Side-chain changes in a nanobody designed against a Sphingomonas stress-induced morphogen

The target is a stress-induced morphogen from Sphingomonas, or possibly one domain of it, with this sequence: MAMTEADITAMIVAAIPDAVVHITDLAGDGDHYAATVTAESFRGQSRIAQQRRVYDALGGRMGGVLHALQLKTGVPTS

The site spans two helical stretches and neighboring loops. The starting nanobody is: QVQLQESGGGLVEAGGSLRLSCLGSGLTSSILAYGWFRQAPGKEREFVASILVSDGFTNYADSVKGRFTISRDNAKNTVYLQMSSLKPEDTAVYYCAGVDTNLRRVWGQGTQVTVSS

In silico complex, binder last:
């Protein structure tokens, strides 16, 4: 089931309230996305832990979604 | 603009059940997702559950899966958190939150849930 950019962003922000999400539909197909998610609460967490939080926020809807979502995470630059 | 008001908190014995309500008012048609968070004294606010408005898809923190259910009554602009098998560690102030189409977050004032042993 395809999710819109708005749905993906809303799910991430609903679970990670300090997240800033930049997302692009790579093929315009509603199925392949690139996202950059930054949050202050990621500070001190490994990249793997940060990415796990984002995937968990999507509730398994995109389950096993690494190849369907190109994800970058980090902390905000000041 | 959207306002959220929680209700239904209180004191309940361990093993008991409680239903929280979150009444939305204002431009609620602009909300993409609702969520419940909780904050115990001295701890950070933590995610409990969320629901996507477009199709009702729900998500839960591992600590509450199987015990809590988030649901939404679109006609009443109300989001619910049905809590069962409550434990003392569920004691917290519970907050309703919304995410609007501009990705702005709206928080309610919170409702206290206290689970006695």
């Amino acid at each position: 089931m395809a999710m819109t950019e708005a749905d993906i962003t809303a799910m991430i922000v609903a679970a990670i309230p300090d997240a800033v999400v930049h997302i692009t539909d790579l093929a315009g197909d509603g199925d392949h996305y690139a996202a950059t998610v930054t949050a202050e609460s990621f500070r001190g967490q490994s990249r793997i832990a940060q990415q796990r939080r984002v995937y968990d926020a999507l509730g398994g809807r995109m389950g096993g979604v690494l190849h369907a979502l190109q994800l970058k995470t980090g902390v905000p630059t000041s | 603009q959207v306002q959220l008001q929680e209700s239904g908190g209180g004191l309940v014995e361990a093993g008991g059940s409680l239903r929280l309500s979150c009444l939305g008012s204002g431009l609620t048609s602009s909300i993409l997702a609702y969520g419940w968070f909780r904050q115990a004294p001295g701890k950070e606010r933590e995610f409990v559950a969320s629901i996507l408005v477009s199709d009702g898809f729900t998500n839960y923190a591992d600590s509450v899966k199987g015990r809590f259910t988030i649901s939404r009554d679109n006609a009443k602009n109300t989001v619910y958190l049905q809590m069962s098998s409550l434990k003392p560690e569920d004691t917290a102030v519970y907050y309703c939150a919304g995410v609007d189409t501009n990705l702005r977050r709206v928080w309610g004032q919170g409702t206290q849930v206290t689970v006695s042993s």

On the target, Ala6 to Ala14 form a largely nonpolar helical face, with Met1 and Met3 before it and Ala15 and Pro17 after it. Asp56 to Leu58 form the other helical stretch, followed by Gly59 and Arg61. All structures here are computed, so every effect on binding is a prediction and not a measurement. Mutations are always in the nanobody, and each mutant is made from and compared with the working design, the best so far.

Ser50Arg/Leu52Tyr changes two CDR2 residues: Ser50 grazes target Met11 and Ala14, and Leu52 rests against Asp7 and Met11. The predicted effect is strongly negative, and the mutant is dropped. No reliable pose emerges. Both replacements are larger and may crowd the helix, but their effects cannot be separated.

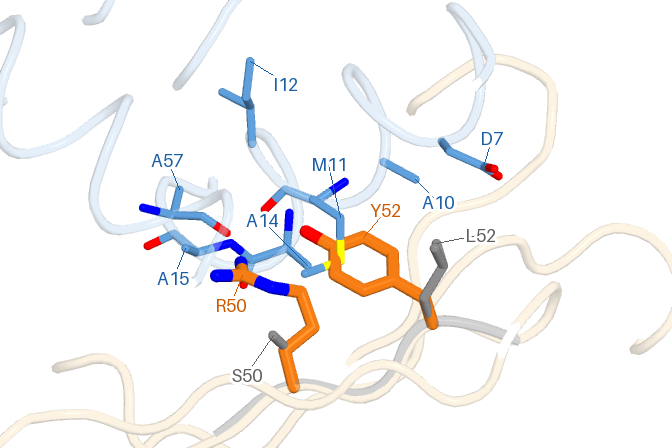
Ser50Arg/Leu52Tyr is overlaid on the earlier pose, with old side chains gray, new ones orange and target residues, including Asp7, Met11 and Ala14, blue. Only one of the repeated predictions is pictured each time, with dashes for its possible hydrogen bonds; only those that persist from model to model count as bonds in the text.

In Asp55Glu/Arg105Tyr, the original Asp55 forms a salt bridge with target Arg61. Arg105, in CDR3, lies against target Val13 and Pro17 and hydrogen-bonds to the backbone of Pro17 and Ala19. The mutant is predicted to bind more weakly and is set aside. Its placement is too uncertain for contacts to explain why.

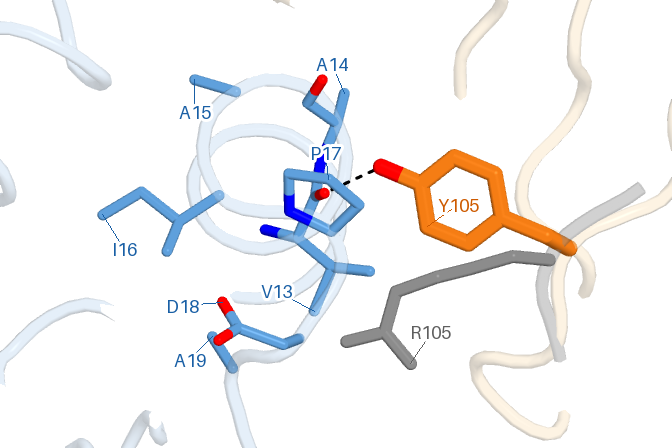
Arg105Tyr is shown with target Val13, Pro17 and Ala19.

Phe57Leu replaces a CDR2 ring that touches target Met11, Gly59 and Arg61. It is predicted to be tolerated, with no gain, so Phe57 stays. Leucine meets target Met3, Met11 and Arg61, while nanobody Asn59 loses its hydrogen bond to target Ala57. A smaller nonpolar group apparently covers Met11 adequately.

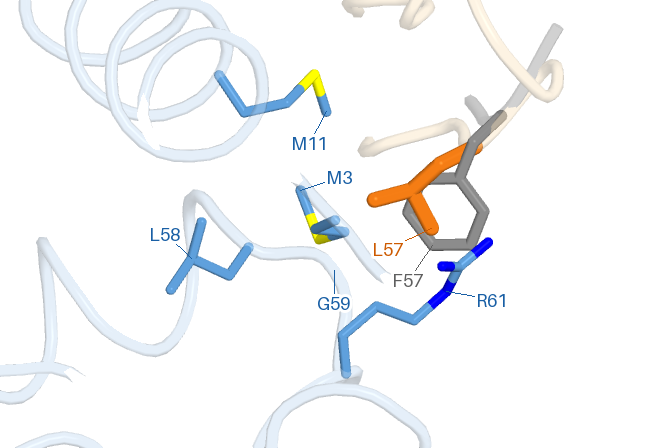
Phe57Leu is shown with target Met3, Met11 and Arg61.

Arg105Leu exchanges the arginine that lies on target Val13 and Pro17 and bonds to the nearby backbone. Predicted affinity is higher, and this becomes the working design. Leucine keeps the packing without the hydrogen bonds; in the framework, Phe47 gains target Ala14 and Phe37 loses Ala15. This nonpolar patch probably suits a side chain with no charge to desolvate.

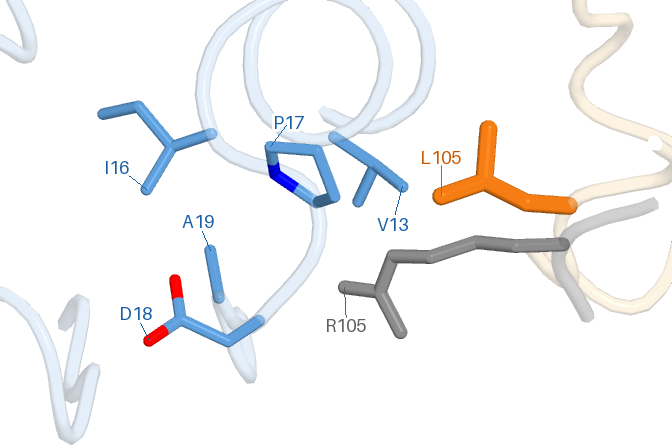
Arg105Leu appears beside target Val13, Pro17 and Ala19.

Val99Tyr/Leu105Trp puts aromatic rings in CDR3, where Val99 contacts target Ala10, Val13 and Ala14, and Leu105 contacts Val13 and Pro17. Predicted affinity is about the same, and neither is kept. The pose shifts: Tyr99 meets target Thr9 and Val13, and Trp105 touches Val13 and hydrogen-bonds to the Pro17 backbone. Nanobody Ser50 gains a bond to the target Ala14 backbone, but Ala33, Phe37 and Phe47 lose contacts with the helix, so gains and losses may cancel.

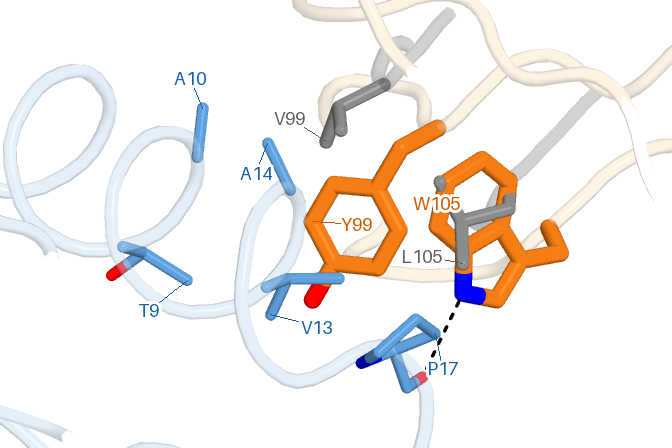
Val99Tyr/Leu105Trp is shown with target Thr9, Val13, Ala14 and Pro17.

Asp55Gly removes a side chain that, in the current model, touches target Met1. The change is predicted to be harmless but is not adopted. Glycine has no lasting contact and nanobody Ser54 loses its hydrogen bond to target Asp7, while Leu52 and Asn59 gain packing against target Met3 and Ala57, respectively. Aspartate seems to contribute little overall.

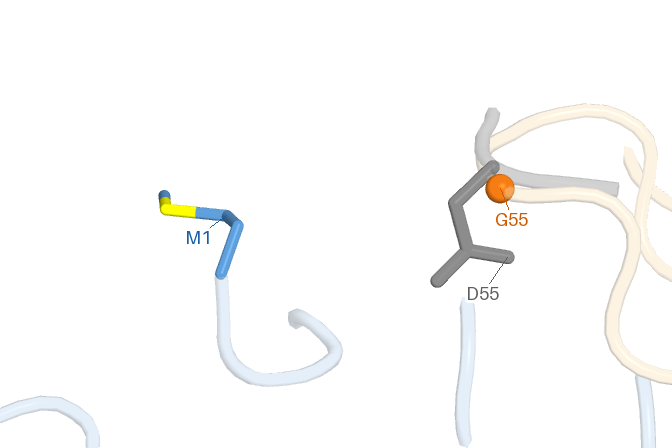
Asp55Gly appears beside target Met1.

Leu32Lys/Leu52Met alters a CDR1 leucine on target Ala6 and Ala10 and the CDR2 leucine on Asp7 and Met11. The pair is predicted to be harmful and is discarded. Lys32 keeps both alanines and adds a salt bridge to target Asp7, but Met52 touches only Met11. Nanobody Ser54 loses its bond to Asp7, and target Ala10 trades nanobody Ala33 for Leu103. The salt bridge may not repay the disturbed packing, though either mutation could be responsible.

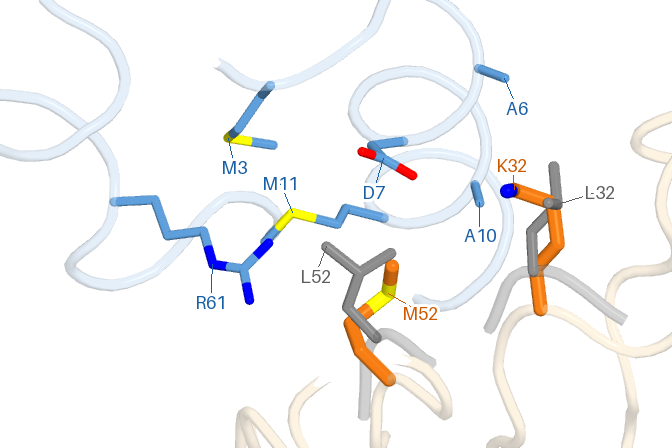
Leu32Lys/Leu52Met is shown with target Ala6, Asp7, Ala10 and Met11.

Leu32Met/Leu103Phe changes the same CDR1 leucine and a CDR3 leucine that touches target Thr9. The mutant is predicted to bind more tightly, and both mutations are carried forward. Met32 retains target Ala6 and Ala10, while Phe103 spreads across Ala6, Thr9 and Ala10. A flat ring plausibly fits over these small side chains, although this mutant does not isolate its effect.

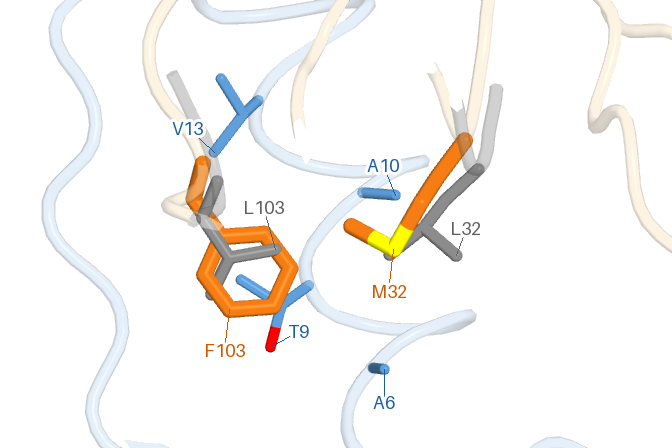
Leu32Met/Leu103Phe appears with target Ala6, Thr9 and Ala10.

Phe57Tyr adds a hydroxyl to a ring now contacting target Met11, Leu58, Gly59 and Arg61. The predicted effect is neutral, and phenylalanine remains. Tyrosine keeps Arg61 and hydrogen-bonds to the backbone of target Gly60 and Arg61, but leaves the other residues, apparently an even exchange of packing for polar bonds.

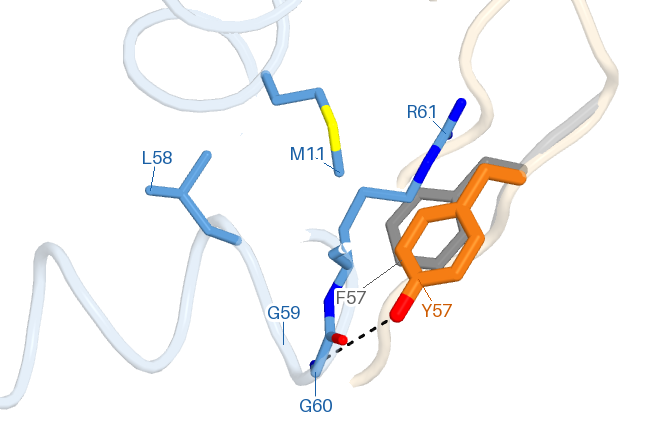
Phe57Tyr is shown with target Met11, Gly60 and Arg61.

In Asn59Phe/Leu105Val, the CDR2 asparagine bonds to the backbone of target Asp56 and Ala57, and the leucine covers Val13 and Pro17. Predicted affinity hardly moves, leaving the working design unchanged. Phe59 lies against target Asp56, Ala57 and Gly59, Val105 reaches only Pro17, and nanobody Phe47 loses target Ala14. The hydrogen bonds seem replaceable, although a gain at one position could hide a loss at the other.

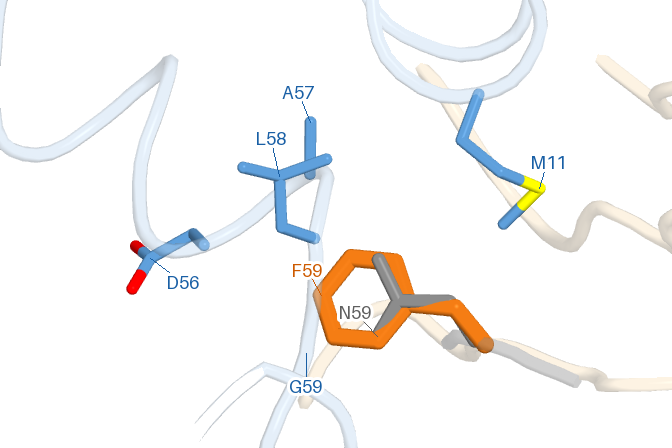
Asn59Phe appears with target Asp56, Ala57 and Gly59.

Leu52Ile moves the branch point of the side chain resting on target Asp7 and Met11. Predicted affinity is lower, so leucine stays. Isoleucine retains only Met11, and nanobody Ala33 and Phe57 lose target Ala10 and Leu58, respectively. Since the two isomers are similarly nonpolar, shape probably matters here.

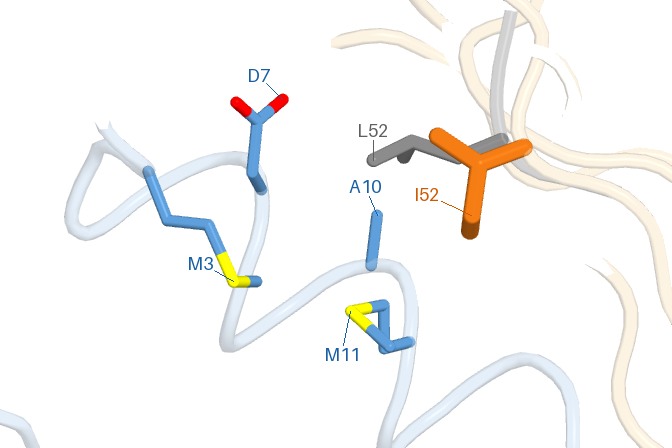
Leu52Ile is shown with target Asp7, Ala10 and Met11.

Ser50Ala/Phe103Glu changes the serine that skims target Met11 and Ala14 and the ring over Ala6, Thr9 and Ala10. The pair is predicted to be tolerated, without benefit, and is not retained. Ala50 settles against Met11, while Glu103 touches only Thr9. Either the alanine offsets the lost coverage or the ring matters less than its contacts suggest.

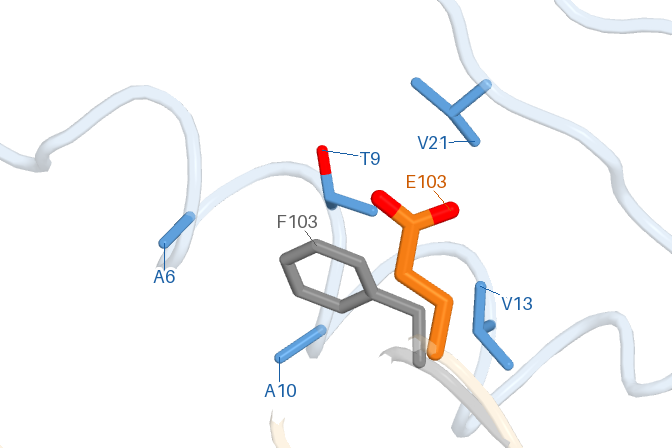
Phe103Glu appears with target Ala6, Thr9 and Ala10.

Ser54Pro/Phe103Asp replaces that ring along with the CDR2 serine that hydrogen-bonds to target Asp7. It is predicted to be severely damaging and is rejected. The mutant has no dependable pose. Proline may distort CDR2, or the short aspartate may hold its charge too near a nonpolar surface.

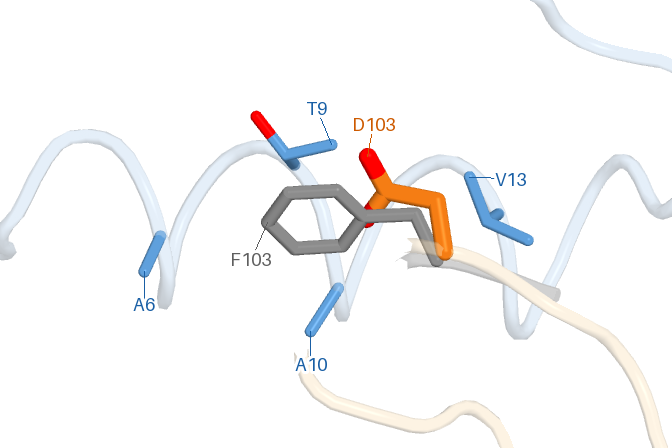
Phe103Asp is overlaid on the earlier pose beside target Ala6, Thr9, Ala10 and Val13.

Leu105Phe enlarges the residue on target Val13 and Pro17. The predicted effect is negative, and Leu105 is kept. The ring holds both contacts and adds target Ala14, but nanobody Ala33 parts from target Ala10, suggesting a poorer fit elsewhere. Size alone is an incomplete explanation, because tryptophan is tolerated here alongside Tyr99 in a shifted pose.

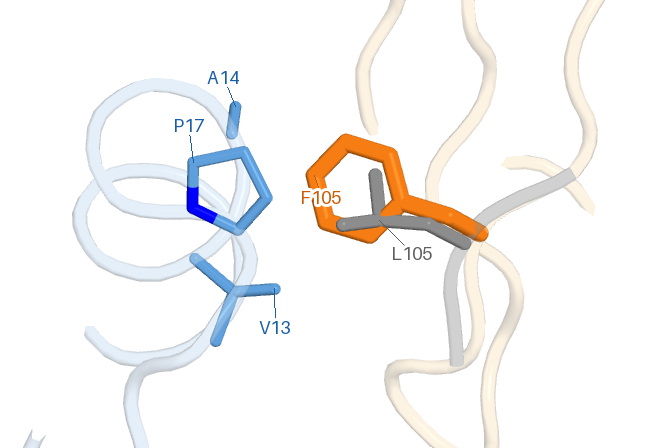
Leu105Phe is shown with target Val13, Ala14 and Pro17.

Asp55Phe replaces an aspartate that, in this working design, forms a salt bridge with target Arg61. The mutation is predicted to be advantageous and joins the working design. Phe55 lies against target Met1, Met3 and Asp7. Nanobody Phe57 exchanges target Leu58 and Gly59 for Met3, and the backbone of nanobody Thr58 bonds to Arg61. Since glycine at position 55 makes little difference, the gain likely comes from covering the methionines more than from removing the charge.

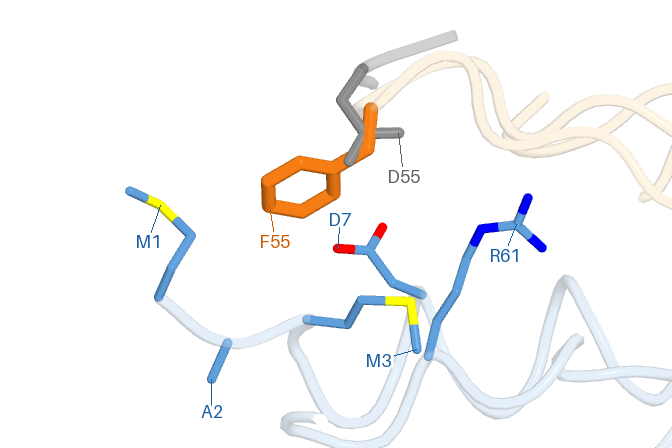
Asp55Phe appears with target Met1, Met3, Asp7 and Arg61.

Met32Leu/Asn59Ile restores leucine where methionine touches target Ala6 and Ala10, and replaces an asparagine now bonded to target Arg61 and the Ala57 backbone. The predicted effect is positive, and both are kept. Leu32 touches Ala10, and Ile59 nestles against target Met11, Ala57 and Leu58. Nanobody Phe37, Leu52 and Phe57 gain target Ala14, Met3 and Leu58, respectively, while Phe57 leaves Met3 and Arg61 and the Thr58 bond disappears. A more continuous nonpolar cluster around Met11 may be the reason, though neither mutation is tested alone.

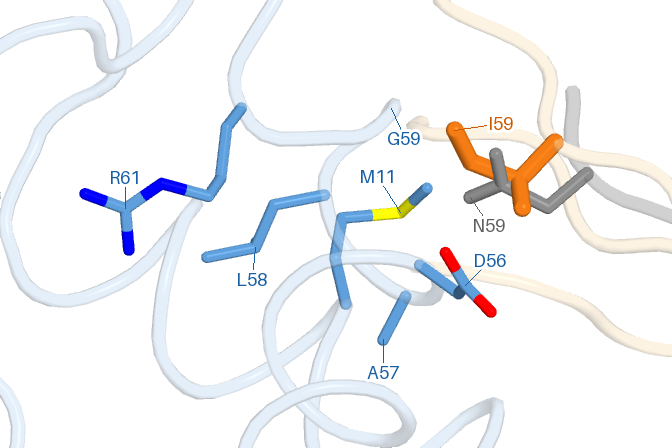
Asn59Ile is shown with target Met11, Ala57 and Leu58.

The best design overall carries Asp55Phe/Asn59Ile/Leu103Phe/Arg105Leu. Its interface is modeled with confidence, and it is predicted to bind much more tightly than the starting nanobody. Its sequence is: QVQLQESGGGLVEAGGSLRLSCLGSGLTSSILAYGWFRQAPGKEREFVASILVSFGFTIYADSVKGRFTISRDNAKNTVYLQMSSLKPEDTAVYYCAGVDTNFRLVWGQGTQVTVSS

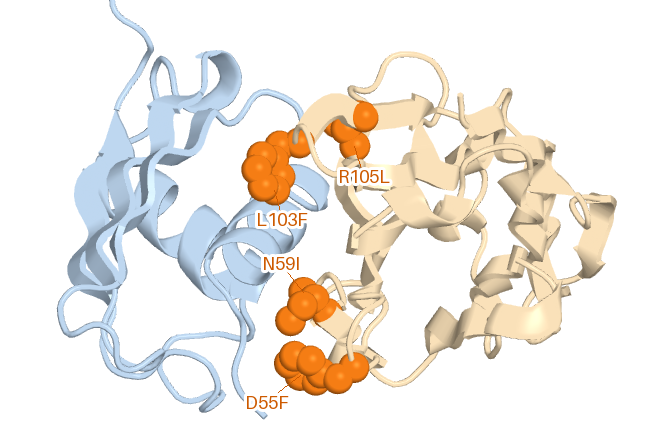
The final complex is shown with the target pale blue, the nanobody pale orange and side chains that differ from the start as orange spheres.

The predictions favor a binder that covers this site with well-fitted nonpolar side chains. Nanobody Leu32, Ala33, Val99 and Phe103 follow the target helix from Ala6 to Ala14, while Phe37, Phe47, Leu105 and Trp107 cover Val13 to Pro17. In CDR2, Leu52, Phe55, Phe57 and Ile59 engage the target's methionines and Leu58. The clearest preferences are leucine at 52, phenylalanine at 55 and leucine at 105, the last two even at the cost of a salt bridge or hydrogen bonds. Ile59 and Phe103 are supported only by paired changes, and position 57 also accepts leucine or tyrosine. The predictions disfavor isoleucine at 52, phenylalanine at 105, Lys32 with Met52, and Glu55 with Tyr105. They weigh most heavily against bulky residues at both 50 and 52, and against Pro54 combined with Asp103.